# Design review: a nanobody against a siderophore-interacting protein

Target, an Actinomycetes siderophore-interacting protein C-terminal domain-containing protein: MGSKFRLPDPLPSEFIIFGDTASLSAINSLLDAIGDTPARVWLEWQRESDRDIPVHVSDTVTVTWLERINDGQLLREIAEQITCPPGAFAWVGCDGLTTRSIMQTIRGRHALPKTSIKAQAYWK

Starting nanobody: QVQLVESGGGLVQAGGSLRLSCAASGFTVSTRFMAWYRQAPGKEREWVAAIFGLSGEQKYADSVKGRFTISRDNAKNTVYLQMNSLKPEDTAVYYCYVPLPRDYWGQGTQVTVSA

This is the structural model for those sequences.
């Protein structure tokens, strides 16, 4: 099992998802399960061909592929500067440092409660 | 709405200099990650330089370190790429990039470095 993640109940107003190719299978499972709930997905790539991997998008899901720059600093900056509306749920599946950093940003800067965050490192 | 307009490209001899400008509208550059990418004919687009919005830290691809400098002028809402000691290998279309709220790319400005 790539994840024992259970969907929040009630469903959030929006999912905010950070990942890369190591977590993409789990992200696609999440996207399949959330129906019409809006989601914003940021995926970090390291090789141009990583962007060829299918993402299970729908009309309510947006995906932005980002190059990994400076050991994940770009993705960490994205997490700091995104809009995080009330009732959002954050799902974070990146390398260890990036996952911890984004989780701290979501809890602190965006004041999202711990119950609205799933953060799991997929690699080091 | 976000717009990025590059300018300053042109033809220059090897060893010369150019300054590229990226005028931004629809957001303020002062706290935003911004980058320059380039694409030479027949090659994939490659990252050249970045300025991180929160820290102001600058990072460069190895091929341009010591020759190129990214900077910003917050009063003019503009990001610059100062390119010194230009080489024929620097010939490319140069693009300004911002990833928030989503990917936005400029139209590009051509830089051609003659031997």
């Amino acid at each position: 099992m790539g994840s024992k993640f259970r969907l929040p109940d009630p469903l959030p107003s929006e999912f905010i998802i950070f990942g890369d190719t190591a977590s993409l299978s789990a992200i696609n499972s999440l996207l399949d399960a959330i129906g019409d709930t809006p989601a914003r997905v940021w995926l970090e790539w390291q090789r141009e061909s990583d962007r060829d991997i299918p993402v299970h998008v729908s009309d309510t899901v947006t995906v932005t592929w980002l190059e990994r720059i400076n050991d994940g600093q770009l993705l960490r900056e994205i997490a700091e500067q995104i809009t995080c509306p009330p009732g959002a749920f954050a799902w974070v599946g990146c390398d260890g440092l990036t996952t911890r950093s984004i989780m701290q940003t979501i809890r602190g800067r965006h004041a999202l409660p711990k119950t609205s965050i799933k953060a799991q490192a997929y690699w080091k | 709405q976000v717009q990025l307009v590059e300018s300053g490209g042109g033809l220059v001899q090897a060893g010369g200099s150019l300054r590229l400008s990226c005028a931004a509208s629809g957001f303020t550059v002062s706290t935003r990650f911004m980058a320059w990418y380039r694409q030479a004919p027949g090659k994939e687009r490659e990252w050249v330089a970045a300025i991180f919005g929160l820290s102001g830290e600058q990072k460069y691809a190895d091929s341009v370190k010591g020759r190129f400098t990214i900077s910003r002028d917050n009063a003019k809402n503009t990001v610059y790429l100062q390119m010194n000691s230009l080489k024929p290998e620097d010939t490319a279309v140069y693009y300004c990039y911002v990833p928030l709220p989503r990917d936005y790319w400029g139209q590009g400005t051509q830089v051609t470095v003659s031997a």

The site centres on a target helix bearing Gln73, Leu74, Glu77, Ile78 and Gln81, beside a strand carrying Glu67. The nanobody's three binding loops, CDR1 to CDR3, meet the helix, while its framework reaches Glu67 and Ile69. Residues are numbered sequentially along each chain, without an antibody scheme.

All structures and outcomes here come from computation, and no affinity has been measured. Each round is compared with its parent, the best design so far.

## Round 1: phenylalanine 52 to leucine

This CDR2 change is predicted to diminish binding sharply. The parent's Phe52 rests against target Gln73 and Glu77, whereas the variant has no reliable placement. The starting interface may depend on the ring's broad surface.

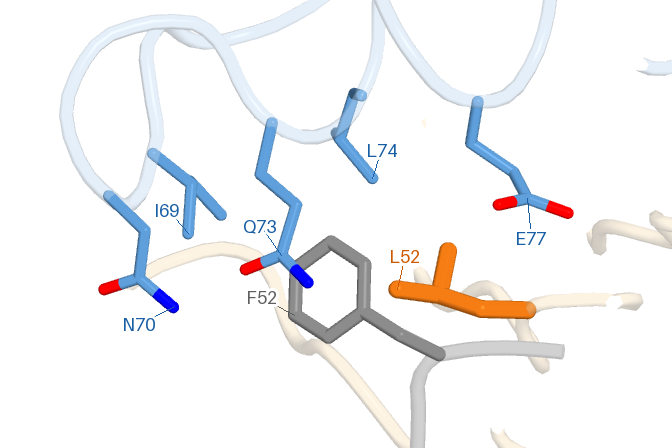
Phenylalanine 52 to leucine near target Gln73 and Glu77, with the old side chain gray, the new one orange and target residues blue. Throughout, dashed lines are the polar contacts of just the one model drawn; the discussion ignores those that don't recur across predictions.

## Round 2: proline 101 to serine

The modelled interface is about as good as before. In CDR3, Pro101 only grazes target Trp42, while Ser101 makes a backbone hydrogen bond to Arg40. The nanobody shifts, bringing its Arg32 and Phe33 against target Gln81 and Ile78 respectively, but losing hydrogen bonds from Thr31 to Gln81 and Tyr37 to Glu67. Gains and losses seem to cancel, and the change is dropped.

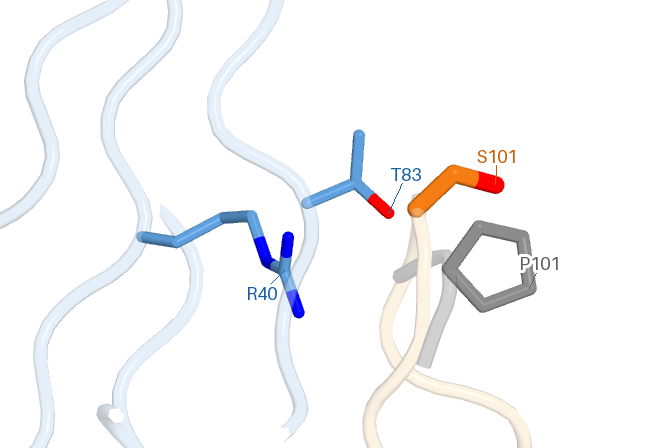
Proline 101 to serine, with target Arg40 and Thr83.

## Round 3: phenylalanine 52 to leucine, leucine 100 to methionine, arginine 102 to tyrosine

The modelled interface deteriorates severely. In the parent's CDR3, Leu100 lies against target Ile78 and Arg102 brushes Thr64. The variant cannot be placed with confidence, and Leu52, already damaging alone, could be enough to explain that.

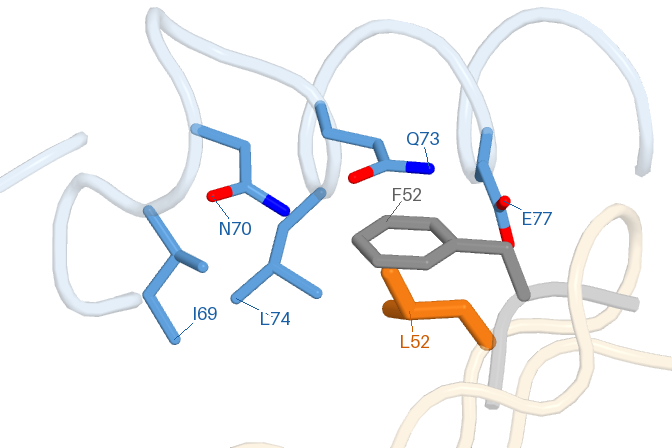
Phenylalanine 52 to leucine, with target Gln73, Leu74 and Glu77.

## Round 4: phenylalanine 33 to arginine

Predicted binding falls steeply with this CDR1 change. Phe33 covers target Leu74 and Glu77, and no convincing complex emerges without it. Arginine could in principle pair with the glutamate, but its charge is probably a poor neighbour for the leucine.

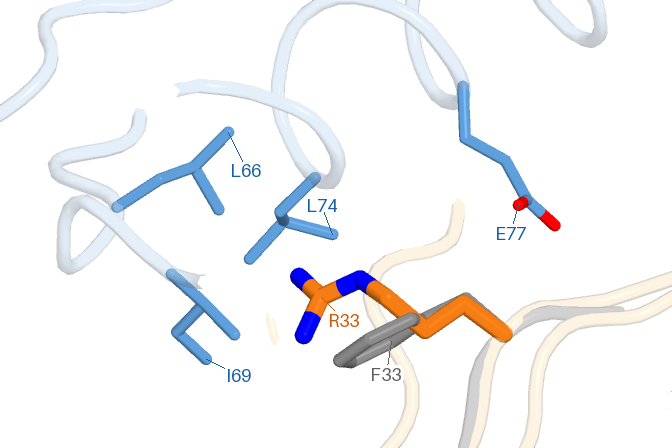
Phenylalanine 33 to arginine, with target Leu74 and Glu77.

## Round 5: phenylalanine 52 to tyrosine, leucine 54 to phenylalanine, arginine 102 to lysine

Together these are predicted to diminish binding greatly. The parent's Leu54, in CDR2, contacts target Glu77, Glu80 and Gln81. Enlarging both it and residue 52 may crowd the helix, but the variant's position is too uncertain to assign blame.

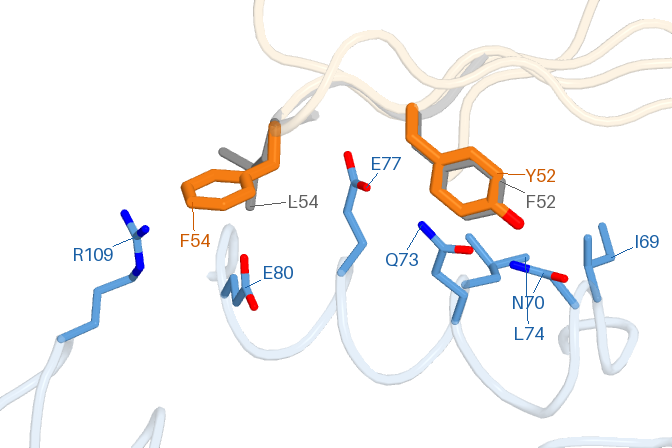
Phenylalanine 52 to tyrosine and leucine 54 to phenylalanine, with target Gln73, Glu77 and Glu80.

## Round 6: threonine 31 to histidine

Predicted binding holds steady. Either residue at this CDR1 position makes a backbone hydrogen bond to target Gln81, so the side chain appears to matter little. The parent keeps Thr31.

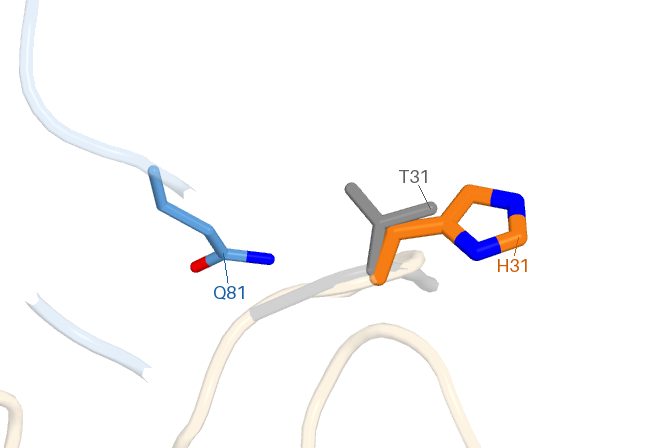
Threonine 31 to histidine, with target Gln81.

## Round 7: arginine 32 to glutamine, tyrosine 97 to arginine, proline 99 to serine

The modelled interface deteriorates badly, with no dependable pose. The parent's Arg32 in CDR1 and Tyr97 in CDR3 touch the target only lightly, but Pro99 sits against target Ile78. Serine may sacrifice both that nonpolar contact and loop rigidity, though its effect is not isolated.

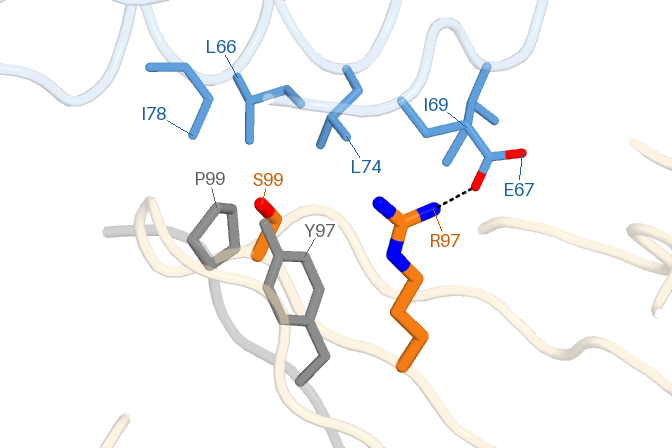
Proline 99 to serine and tyrosine 97 to arginine, with target Leu66 and Ile78.

## Round 8: arginine 32 to tyrosine, leucine 100 to methionine, proline 101 to serine

This combination is predicted to boost binding, and it becomes the parent. The nanobody shifts, and Tyr32 lies against target Gln81, which arginine only skimmed. Residue 100 trades its Ile78 contact for backbone hydrogen bonds to target Arg40 and Thr83, and Ser101 also bonds to Arg40. The nanobody's Phe33 gains Ile78 and a backbone bond to Gln81, while the Thr31 and Tyr37 bonds are lost as in round 2.

Ser101 alone gave a similar shift without benefit, so the gain probably needs Tyr32, Met100 or both.

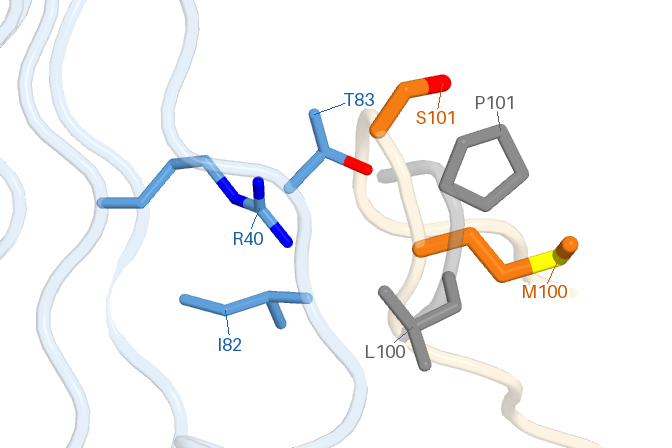
Leucine 100 to methionine and proline 101 to serine, with target Arg40, Ile82 and Thr83.

## Round 9: arginine 102 to tyrosine

The modelled interface is essentially unchanged. Both residues make only glancing contact with target Arg40, suggesting a peripheral position. The nanobody's Asp103 gains a hydrogen bond to Thr62 with no evident benefit, and Arg102 stays.

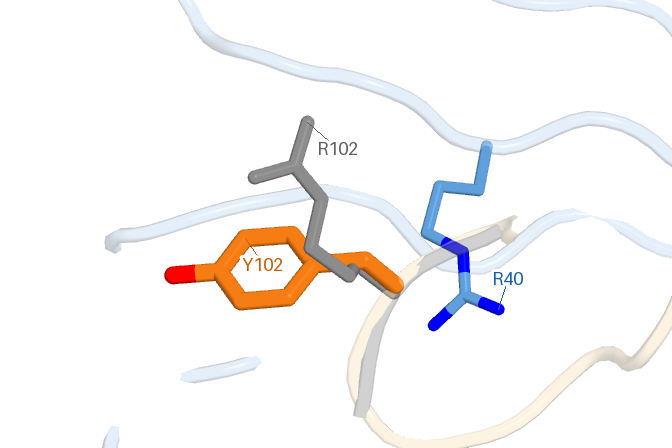
Arginine 102 to tyrosine, with target Arg40.

## Round 10: tyrosine 32 to asparagine, phenylalanine 52 to aspartate, serine 101 to glutamine

A large loss of binding is predicted, and no credible pose remains. The changes remove the ring on target Gln81 and the ring now spanning Gln73, Leu74 and Glu77. Repulsion between Asp52 and target Glu77 is plausible, but any of the three could contribute.

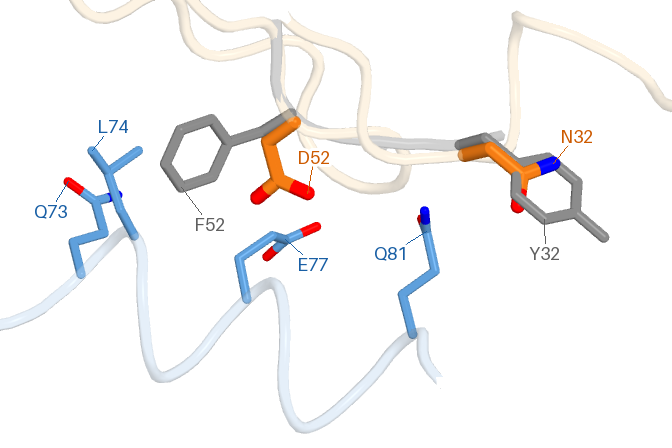
Phenylalanine 52 to aspartate and tyrosine 32 to asparagine, with target Leu74, Glu77 and Gln81.

## Round 11: phenylalanine 52 to leucine

On this parent the modelled interface improves, and Leu52 is carried forward. It keeps contact with target Gln73 and Glu77. Residues 52 and 33 both leave Leu74, and the nanobody's Glu57 loses its hydrogen bond to Gln73, so the contacts do not explain the gain.

The same change was very damaging in round 1. Perhaps the shifted pose, with CDR3 anchored, favours a smaller side chain.

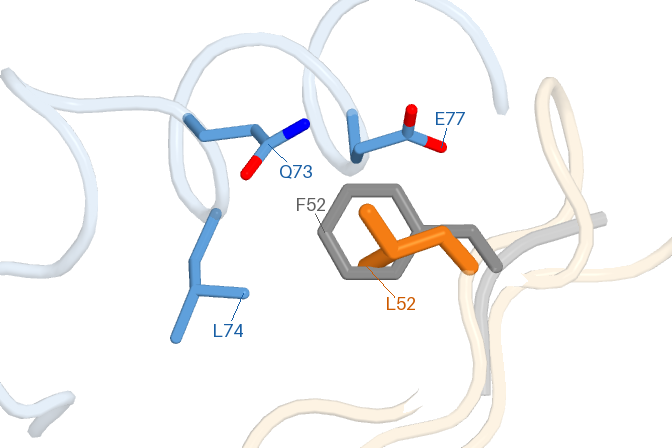
Phenylalanine 52 to leucine, with target Gln73, Leu74 and Glu77.

## Round 12: leucine 52 to histidine

Histidine is predicted to diminish binding substantially. It adds a hydrogen bond to target Glu77 but gives up leucine's contact with Gln73. Nonpolar cover over the stems of these side chains seems worth more than a polar bond.

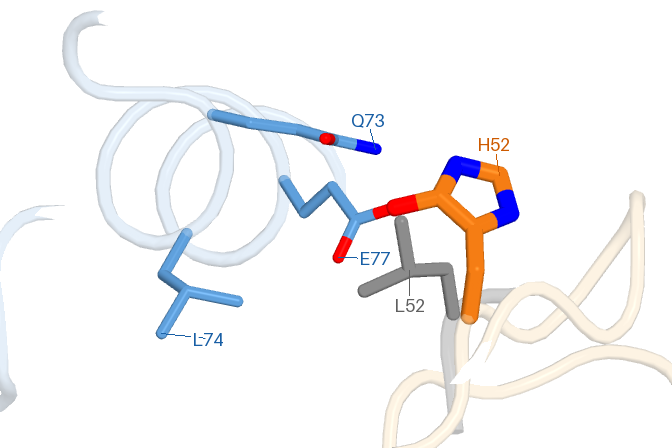
Leucine 52 to histidine, with target Gln73 and Glu77.

## Round 13: phenylalanine 33 to isoleucine, serine 101 to asparagine, aspartate 103 to asparagine

The modelled interface deteriorates markedly. Ile33 keeps target Ile78 and lies against Gln81 but leaves Glu77, which also loses its bond to the nanobody's Gly53 backbone. Asn101 retains the bond to Arg40. In CDR3, neutralising Asp103 swaps a salt bridge with Arg40 for a hydrogen bond to Thr62. Either the Glu77 losses or the broken charge pair could be responsible.

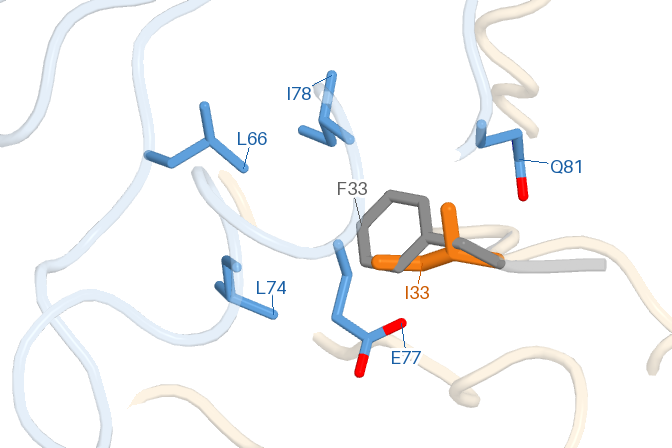
Phenylalanine 33 to isoleucine, with target Glu77, Ile78 and Gln81.

## Round 14: phenylalanine 33 to glutamine

Predicted binding drops heavily. The parent's ring covers target Glu77 and Ile78, and the glutamine variant finds no trustworthy position. As with arginine, a flexible polar chain seems a poor substitute for that flat surface.

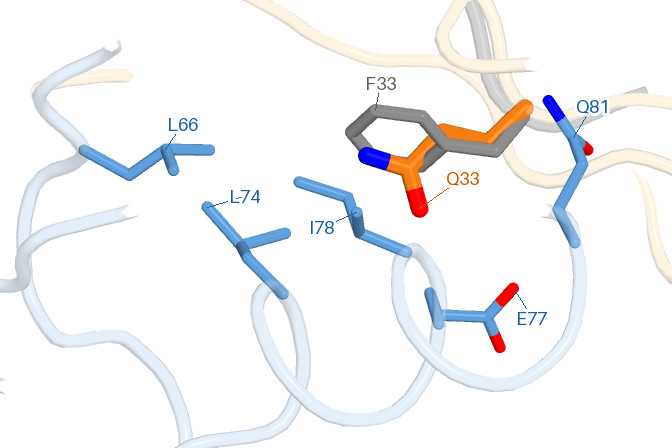
Phenylalanine 33 to glutamine, with target Glu77 and Ile78.

## Round 15: leucine 52 to lysine

The modelled interface deteriorates drastically. Leucine's fit against target Gln73 and Glu77 gives way to an unresolved pose. Although lysine complements the glutamate's charge, partly burying it may cost more than pairing returns.

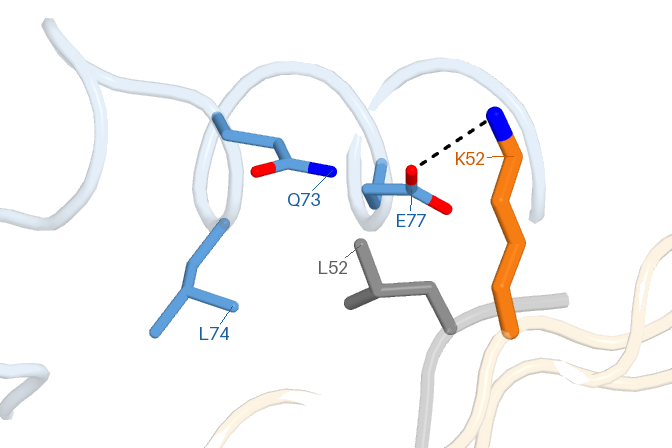
Leucine 52 to lysine, with target Gln73 and Glu77.

## Round 16: proline 99 to valine, serine 101 to aspartate, arginine 102 to leucine

These CDR3 changes are predicted to diminish binding considerably. Val99 keeps proline's contacts and adds target Trp42 and Ile82, while Leu102 stays peripheral. Asp101 loses the backbone bond to Arg40 despite its complementary charge. An altered loop shape may outweigh the extra packing, though the changes cannot be separated.

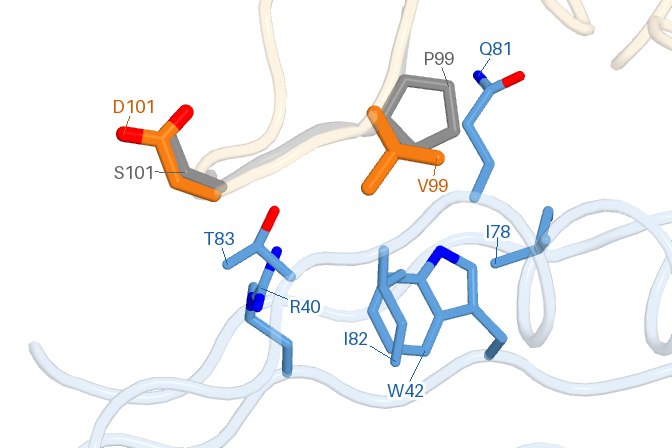
Proline 99 to valine and serine 101 to aspartate, with target Arg40, Trp42 and Ile82.

## The resulting design

The best design comes from round 11 and carries Tyr32, Leu52, Met100 and Ser101. Its modelled interface is confidently placed and far better than the starting one.

Final nanobody: QVQLVESGGGLVQAGGSLRLSCAASGFTVSTYFMAWYRQAPGKEREWVAAILGLSGEQKYADSVKGRFTISRDNAKNTVYLQMNSLKPEDTAVYYCYVPMSRDYWGQGTQVTVSA

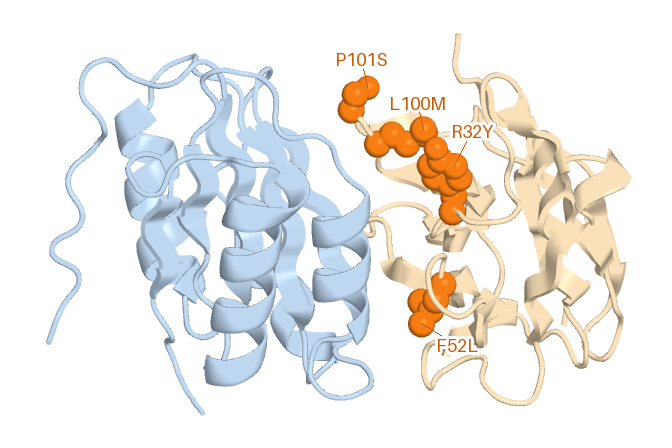
The whole complex, target pale blue and nanobody pale orange, with side chains that differ from the start as orange spheres.

## What the predictions favour

On the target helix, the predictions favour nonpolar or aromatic cover: nanobody Phe33 over Glu77 and Ile78, Tyr32 against Gln81, and Pro99 on Ile78. Against Gln73 and Glu77, position 52 prefers leucine once the round 8 changes are present, and phenylalanine before that.

Beside the helix, the favoured CDR3 holds target Arg40 and Thr83 through backbone bonds from Met100 and Ser101, with Asp103 pairing with Arg40. These contacts are supported as a group rather than individually. The framework adds Trp47 against target Leu66, Ile69 and Leu74, a position left untested. Positions 31 and 102 each tolerate a different side chain.

The predictions argue most clearly against polar or charged replacements at 33 and 52, even ones that could pair with target Glu77. They also counsel caution with CDR3 changes that give up the Arg40 contacts.